The target was an antibiotic biosynthesis monooxygenase from Propionibacteriaceae: MYFIVVKFQTKPEWTDRWLGLVDDFTRATRAEPGNLWFEWSRSVENPHEFVLVEAFTDDGAAPHVQSEHFQKAMKDLPQALASTPKIVSRQVEGEGWGEMGEMQVEPTPGG

The starting binder was a nanobody, numbered sequentially along its chain: EVQLVESGGGLVQAGGSLRLSCVASGITSPLVANAWYRQPPGNERDWVATIAGSLTKYADSVKGRFTVSRDNAKNTLYLQMNSLEPEDTATYYCWDVFLQIWGQGTLVTVSS

Folding the sequences together gives this model.
């Protein structure tokens, strides 16, 4: 799979509007057969930084980049950004999340 | 081993043209999102052009003169450079966004 983390620095006036701006892009990406996950987080250390954690099957990256929703995002999102997003992307074996056994937590029964 | 290898650089007079190639080898998937950068002597590496799917984007300094393209059957990225200026003198590198790898570079020298 391709495992990808992207950091976005928003302009201050766009920070509270960012998730609305990317909502269509997010929903369309998650509907792709080759998308394994596509998850937004806001940085606790930087108030204008959003972090995207995403993954695609090996053959899923091309349809994602070729999609209309990707191309639209590449035109629409820069207006809200203070700088070019930074990315780490690696092709790794396997697909999916495992449990961190060192920190096993049992479910809370009935509350 | 995945590698990107640029070629096609050389010495050219101002107003001339060159076509750079970047061949990917050892890949398990087609090229998807790629870019050209250049590093002028004594300067930082500057973005030149990006191709991702059907999307192409260009730095303002090269718009209308440079064209990026890709031949997926050959796993090859191209940069067609027209109307070259001495300011275009640089080592040109190709870049793969998803694999996060650089080529070794090819030198372009534009003389007046």
């Amino acid at each position: 799979m391709y495992f990808i983390v992207v950091k976005f620095q928003t302009k201050p006036e766009w920070t509270d509007r960012w998730l609305g701006l990317v909502d269509d892009f997010t929903r369309a990406t998650r509907a792709e057969p080759g998308n394994l996950w596509f998850e937004w987080s806001r940085s606790v250390e930087n108030p204008h930084e959003f972090v995207l954690v995403e993954a695609f099957t090996d053959d899923g990256a091309a349809p994602h980049v070729q999609s209309e929703h990707f191309q639209k995002a590449m035109k629409d999102l820069p207006q809200a950004l203070a700088s070019t997003p930074k990315i780490v992307s690696r092709q790794v074996e396997g697909e999916g999340w495992g449990e961190m056994g060192e920190m096993q937590v049992e479910p809370t029964p009935g509350g | 081993e995945v590698q990107l290898v640029e070629s096609g650089g050389g010495l050219v007079q101002a107003g001339g043209s060159l076509r750079l190639s970047c061949v990917a080898s050892g890949i398990t998937s087609p090229l998807v999102a790629n870019a050209w950068y250049r590093q002028p002597p004594g300067n930082e590496r500057d973005w030149v052009a990006t191709i991702a799917g059907s999307l192409t984007k260009y730095a303002d300094s090269v718009k209308g003169r440079f064209t990026v393209s890709r031949d997926n059957a050959k796993n090859t990225l191209y940069l067609q450079m027209n109307s070259l200026e001495p300011e275009d003198t640089a080592t040109y590198y190709c870049w793969d966004v998803f694999l996060q790898i650089w080529g070794q570079g090819t030198l372009v020298t534009v003389s007046s």

The site spanned target strands carrying Y2, I4 and I87 to Q91, and a helical stretch running from A61 past M74. The binder met the strands mainly with CDR3, and the helices with CDR1 and CDR2. All structures and binding effects here were computed, and none was tested experimentally. Each round mutated the baseline, the best design up to that point.

Round 1 introduced A52K/F98Y. Binder A52 in CDR2 grazed target V65 and F70, while F98 in CDR3 packed against target Y2, I4, A61 and V65 and made a backbone hydrogen bond to S89. Against the baseline, the variant ranked far lower for predicted binding. It had no reliable pose. Either the added charge or the added hydroxyl may have suited these largely nonpolar surroundings poorly.

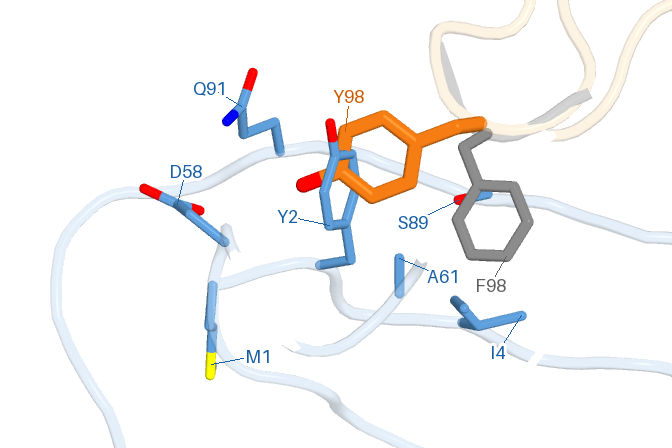
F98Y laid onto the earlier pose near target Y2, I4, A61 and S89, with the old side chain gray, the new orange and target residues blue. Dashes in these pictures mark polar contacts in a single prediction; the text goes by what most predictions agree on, which may be fewer bonds.

Round 2 tried L55E/L99H. Binder L55 in CDR2 rested on target M74, and L99 in CDR3 brushed Y2, S89 and Q91. The variant showed essentially unchanged predicted binding and was not kept. E55 lay against target Q71 instead, while H99 packed on Y2 and hydrogen-bonded to Y2 and Q91. Those gains may have offset the lost methionine contact.

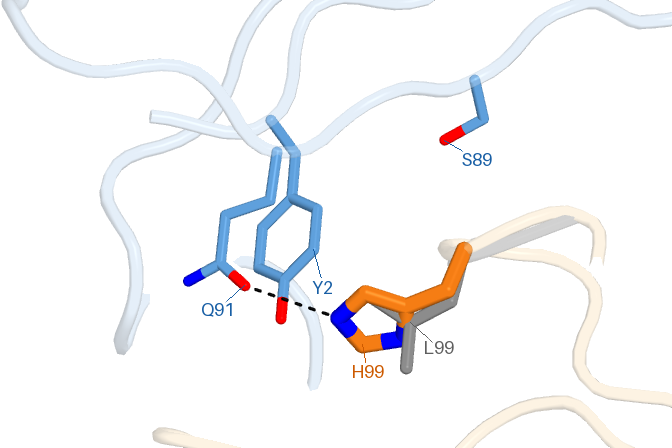
L99H beside target Y2, S89 and Q91.

Round 3 made S54D in CDR2, where the serine hydrogen-bonded to target Q71. The mutation raised predicted affinity and entered the baseline. D54 made only glancing contact with Q71, so the contacts did not explain the gain.

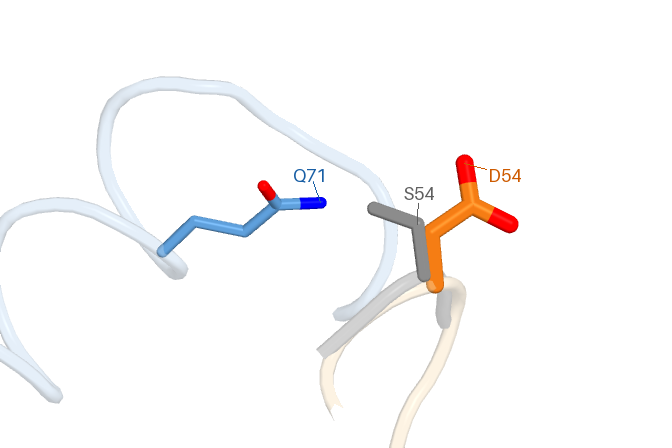
S54D beside target Q71.

Round 4 tested F98R/Q100G in CDR3. F98 sat among target Y2, I4, A61 and V65, and Q100 lay against S89. The pair seemed to hurt modeled binding severely. No convincing complex emerged. Arginine brought charge to a hydrophobic patch and glycine removed a contacting side chain, and either could have been responsible.

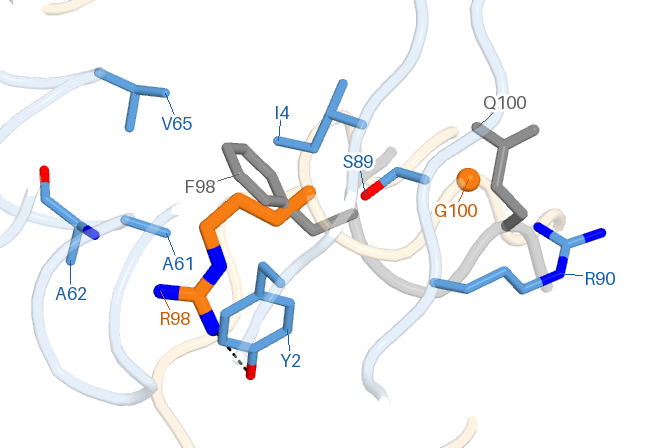
F98R/Q100G with target Y2, I4, A61, V65, S89 and R90.

Round 5 combined V32I/F98L. Binder V32 in CDR1 touched target A62 and V65, next to the patch covered by F98. The combination was favorable for predicted binding and became the baseline. I32 added a contact with A61, while L98 gave up I4, A61 and V65 but kept Y2 and the backbone bond to S89. Binder S29 gained a hydrogen bond to target Y2, and Q100 reached R90. Enlarging one hydrophobic side chain while shrinking the other perhaps improved the fit, though neither was tested alone.

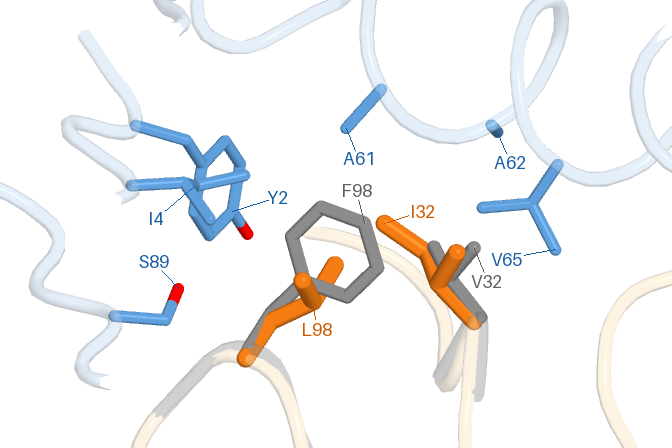
V32I/F98L with target Y2, I4, A61, A62, V65 and S89.

Round 6 evaluated L55A, shortening the leucine that contacted target M74. The result was predicted to be a much looser binder than the baseline. Its placement was uncertain, plausibly because alanine was too short to reach the helix.

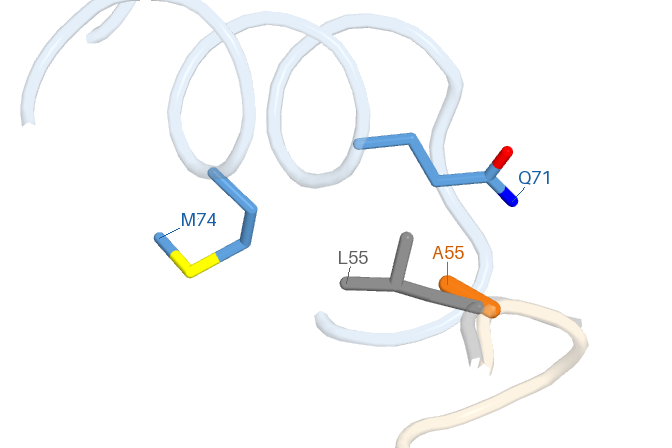
L55A laid onto the earlier pose near target Q71 and M74.

Round 7 paired A33G/L55I. Binder A33 in CDR1 had no lasting target contact, and L55 leaned on M74. The variant ranked far below the baseline for predicted binding. G33 made no stable contact either, I55 shifted to target K75, and I32 lost A61, A62 and V65. New contacts from binder D54's backbone to Q71, V97 to I87 and L99 to Y2 evidently did not compensate. Either glycine's flexibility or isoleucine's branching near the backbone may have displaced the binder.

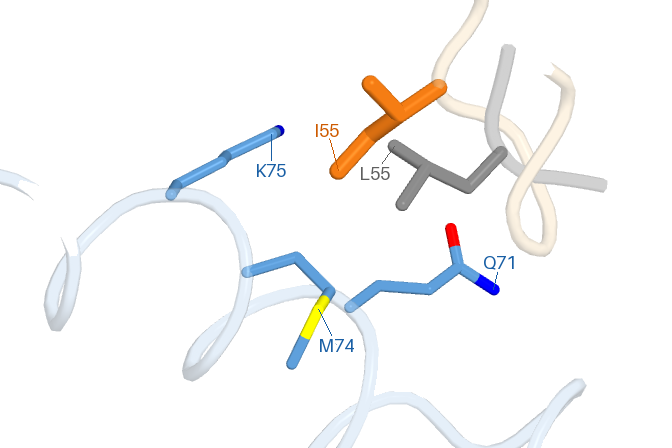
L55I with target Q71, M74 and K75.

Round 8 made G53T in CDR2, where the glycine skimmed target V65 and Q66. The variant showed much poorer predicted binding. It found no dependable pose. Threonine may have crowded the helix or disallowed a backbone shape open to glycine.

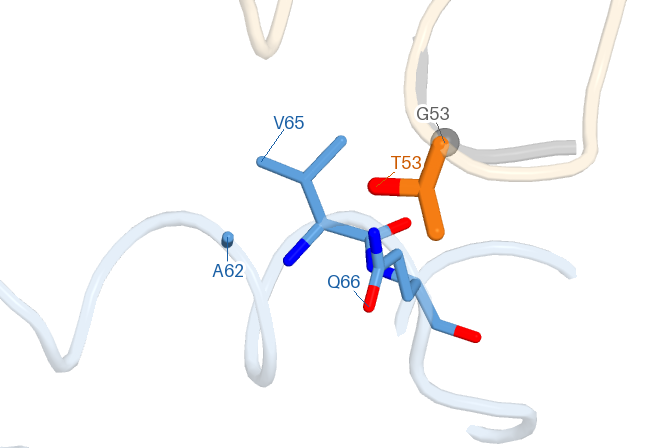
G53T laid onto the earlier pose near target A62, V65 and Q66.

Round 9 introduced D54S/Q100S. Binder D54 grazed target Q71, and Q100 lay across S89 and R90. Together they lowered predicted affinity sharply. The complex could not be modeled with confidence. Reverting position 54 probably cost something, and a serine at 100 may have been too short to cover the strand.

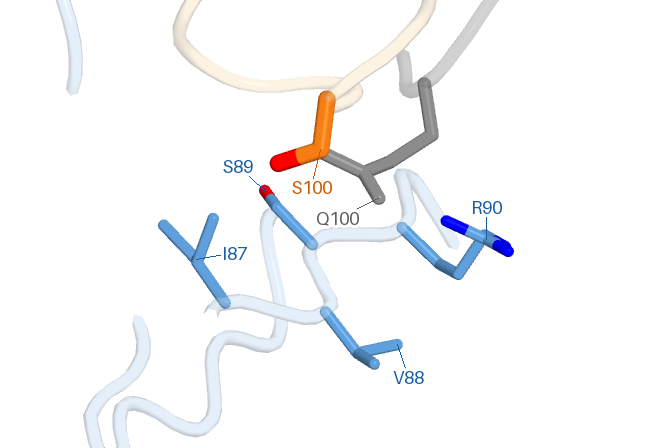
Q100S beside target I87 to R90.

Round 10 tried I32K, replacing the side chain packed against target A61, A62 and V65. It seemed to hurt modeled binding badly. No clear pose remained, probably because these small nonpolar residues offered nothing to satisfy a buried charge.

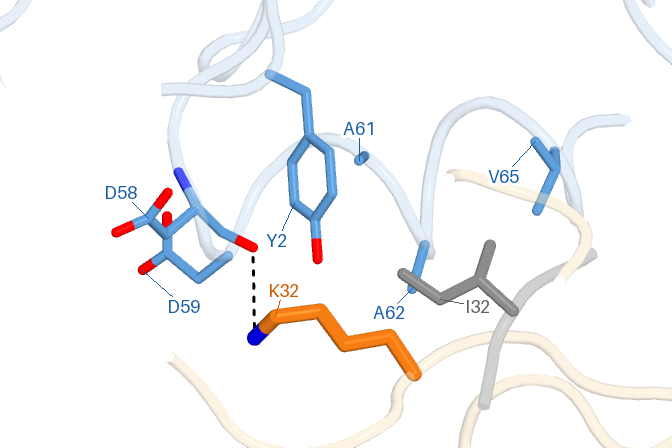
I32K with target D58, D59, A61, A62 and V65.

Round 11 tested L55Y/L98S, changing the binder leucines that met target M74 and Y2, respectively. The pair was strongly unfavorable for predicted binding. The model gave no trustworthy arrangement. Tyrosine may have been too bulky at 55, or serine too small and polar at 98.

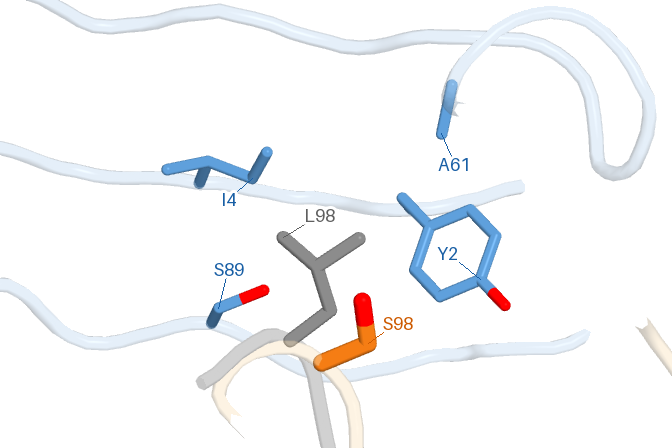
L98S laid onto the earlier pose near target Y2, I4, A61 and S89.

Round 12 evaluated D54S/V97S. Binder D54 lightly touched target Q71, as V97 in CDR3 did I87 and S89. The result was predicted to be a looser binder. S54 regained its hydrogen bond to Q71, S97 remained peripheral, and I32 traded target A61 for Q66. The decline agreed with round 3's preference for aspartate, although V97S may have contributed. Because S54 still allowed a pose here, Q100S became the likelier cause of round 9's larger loss.

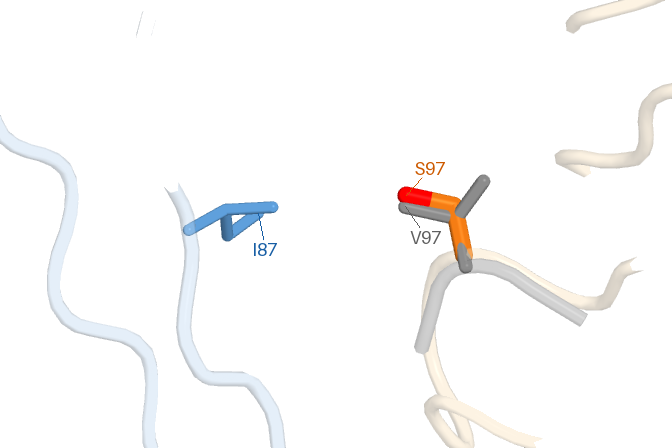
V97S beside target I87.

Round 13 made V97L/L98I. Binder V97 brushed target I87 and S89, while L98 packed on Y2 and bonded to S89 through its backbone. The variant ranked far lower than the baseline for predicted binding. It lacked a credible pose. Both residues stayed hydrophobic, which suggested a problem of shape.

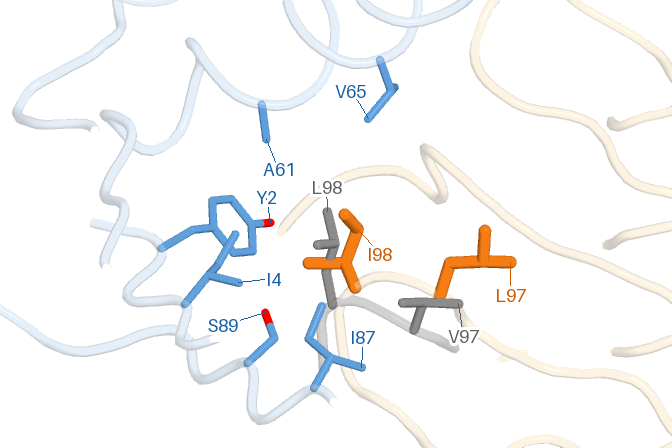
V97L/L98I with target Y2, I4, I87 and S89.

Round 14 tried L98I alone, again altering the binder's contact with target Y2 and S89. This variant showed far poorer predicted binding. Again no pose was convincing, so L98I could account for round 13, leaving the effect of V97L unknown. Unlike leucine and phenylalanine, isoleucine branches at its first side-chain carbon, which may have crowded the backbone bond to S89.

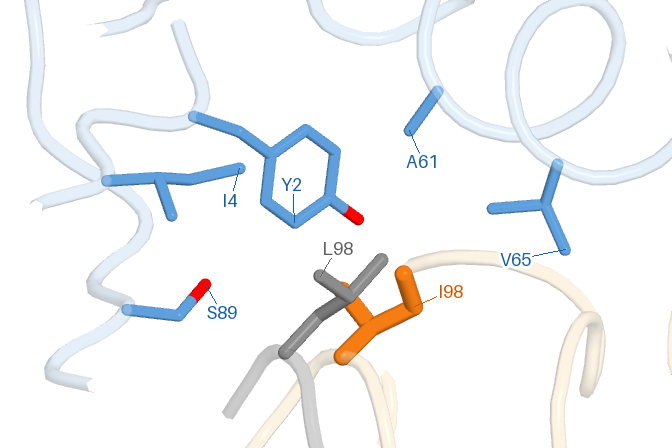
L98I with target Y2, I4, A61, V65 and S89.

Round 15 introduced P30G/V97I. Binder P30 in CDR1 made no persistent target contact, and V97 only skimmed I87 and S89. The pair raised predicted affinity and became the baseline. Neither new residue added contacts, but binder S29 now packed against target Y2 and hydrogen-bonded to the backbone of D58. Replacing the rigid proline may have let CDR1 settle closer, though V97I could also have helped.

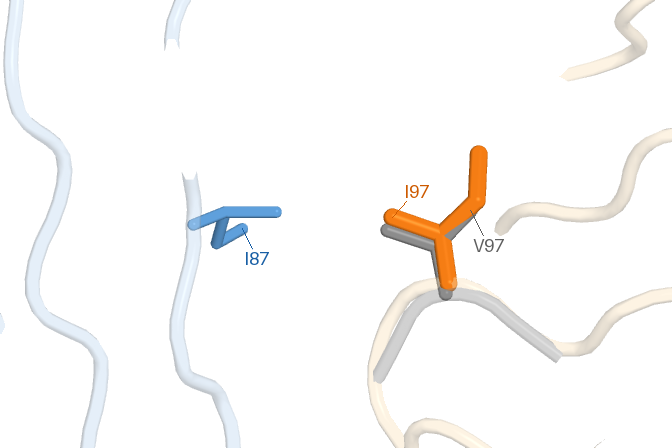
V97I beside target I87.

Round 16 tested L55P at the binder's contact with target M74. It seemed to hurt modeled binding greatly. The binder had no well-defined placement, perhaps because proline both shortened the side chain's reach and constrained the CDR2 backbone.

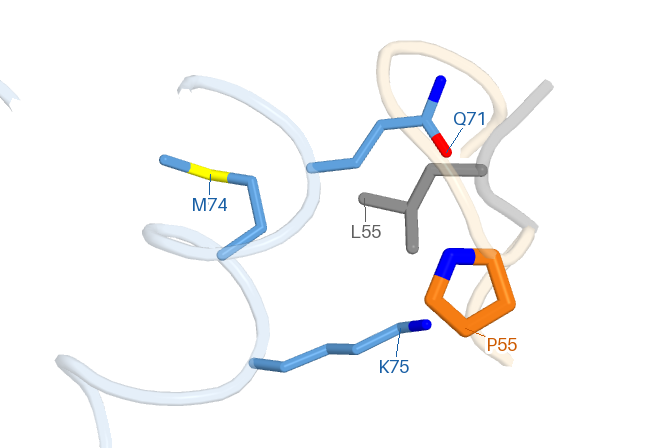
L55P laid onto the earlier pose near target Q71, M74 and K75.

The best design came from round 15 and carried P30G/V32I/S54D/V97I/F98L. It had a confidently modeled interface and ranked far above the start for predicted binding: EVQLVESGGGLVQAGGSLRLSCVASGITSGLIANAWYRQPPGNERDWVATIAGDLTKYADSVKGRFTVSRDNAKNTLYLQMNSLEPEDTATYYCWDILLQIWGQGTLVTVSS

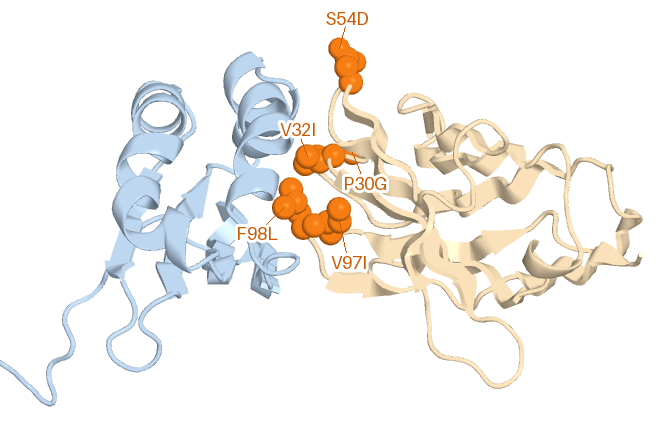
The final complex, with the target pale blue, the binder pale orange and the side chains that differ from the start as orange spheres.

The predictions favored a binder that gripped both the helices and the strands. On the helical side, they favored a branched hydrophobic residue at binder position 32, with isoleucine covering target A61, A62 and V65. Binder L55 and K57 packed on target M74, with K57 also hydrogen-bonding to its backbone. Position 55 appeared to need reach without a ring or early branching, since glutamate, accompanied by L99H, was the only tolerated replacement.

On the strand side, they favored a hydrophobic residue without early branching at binder position 98, with leucine packing on target Y2 and keeping the backbone bond to S89. The long side chain of binder Q100 covered S89 and R90, and the small, polar S29 linked Y2 and D58. Around these contacts, the models preferred aspartate at 54 and the pairing of G30 with I97.

The clearest changes to avoid, each predicted to be very costly alone, were I32K, G53T, L55A, L55P and L98I. Polar or charged residues at 98 and short ones at 100 also looked risky, though they were only tried alongside other mutations.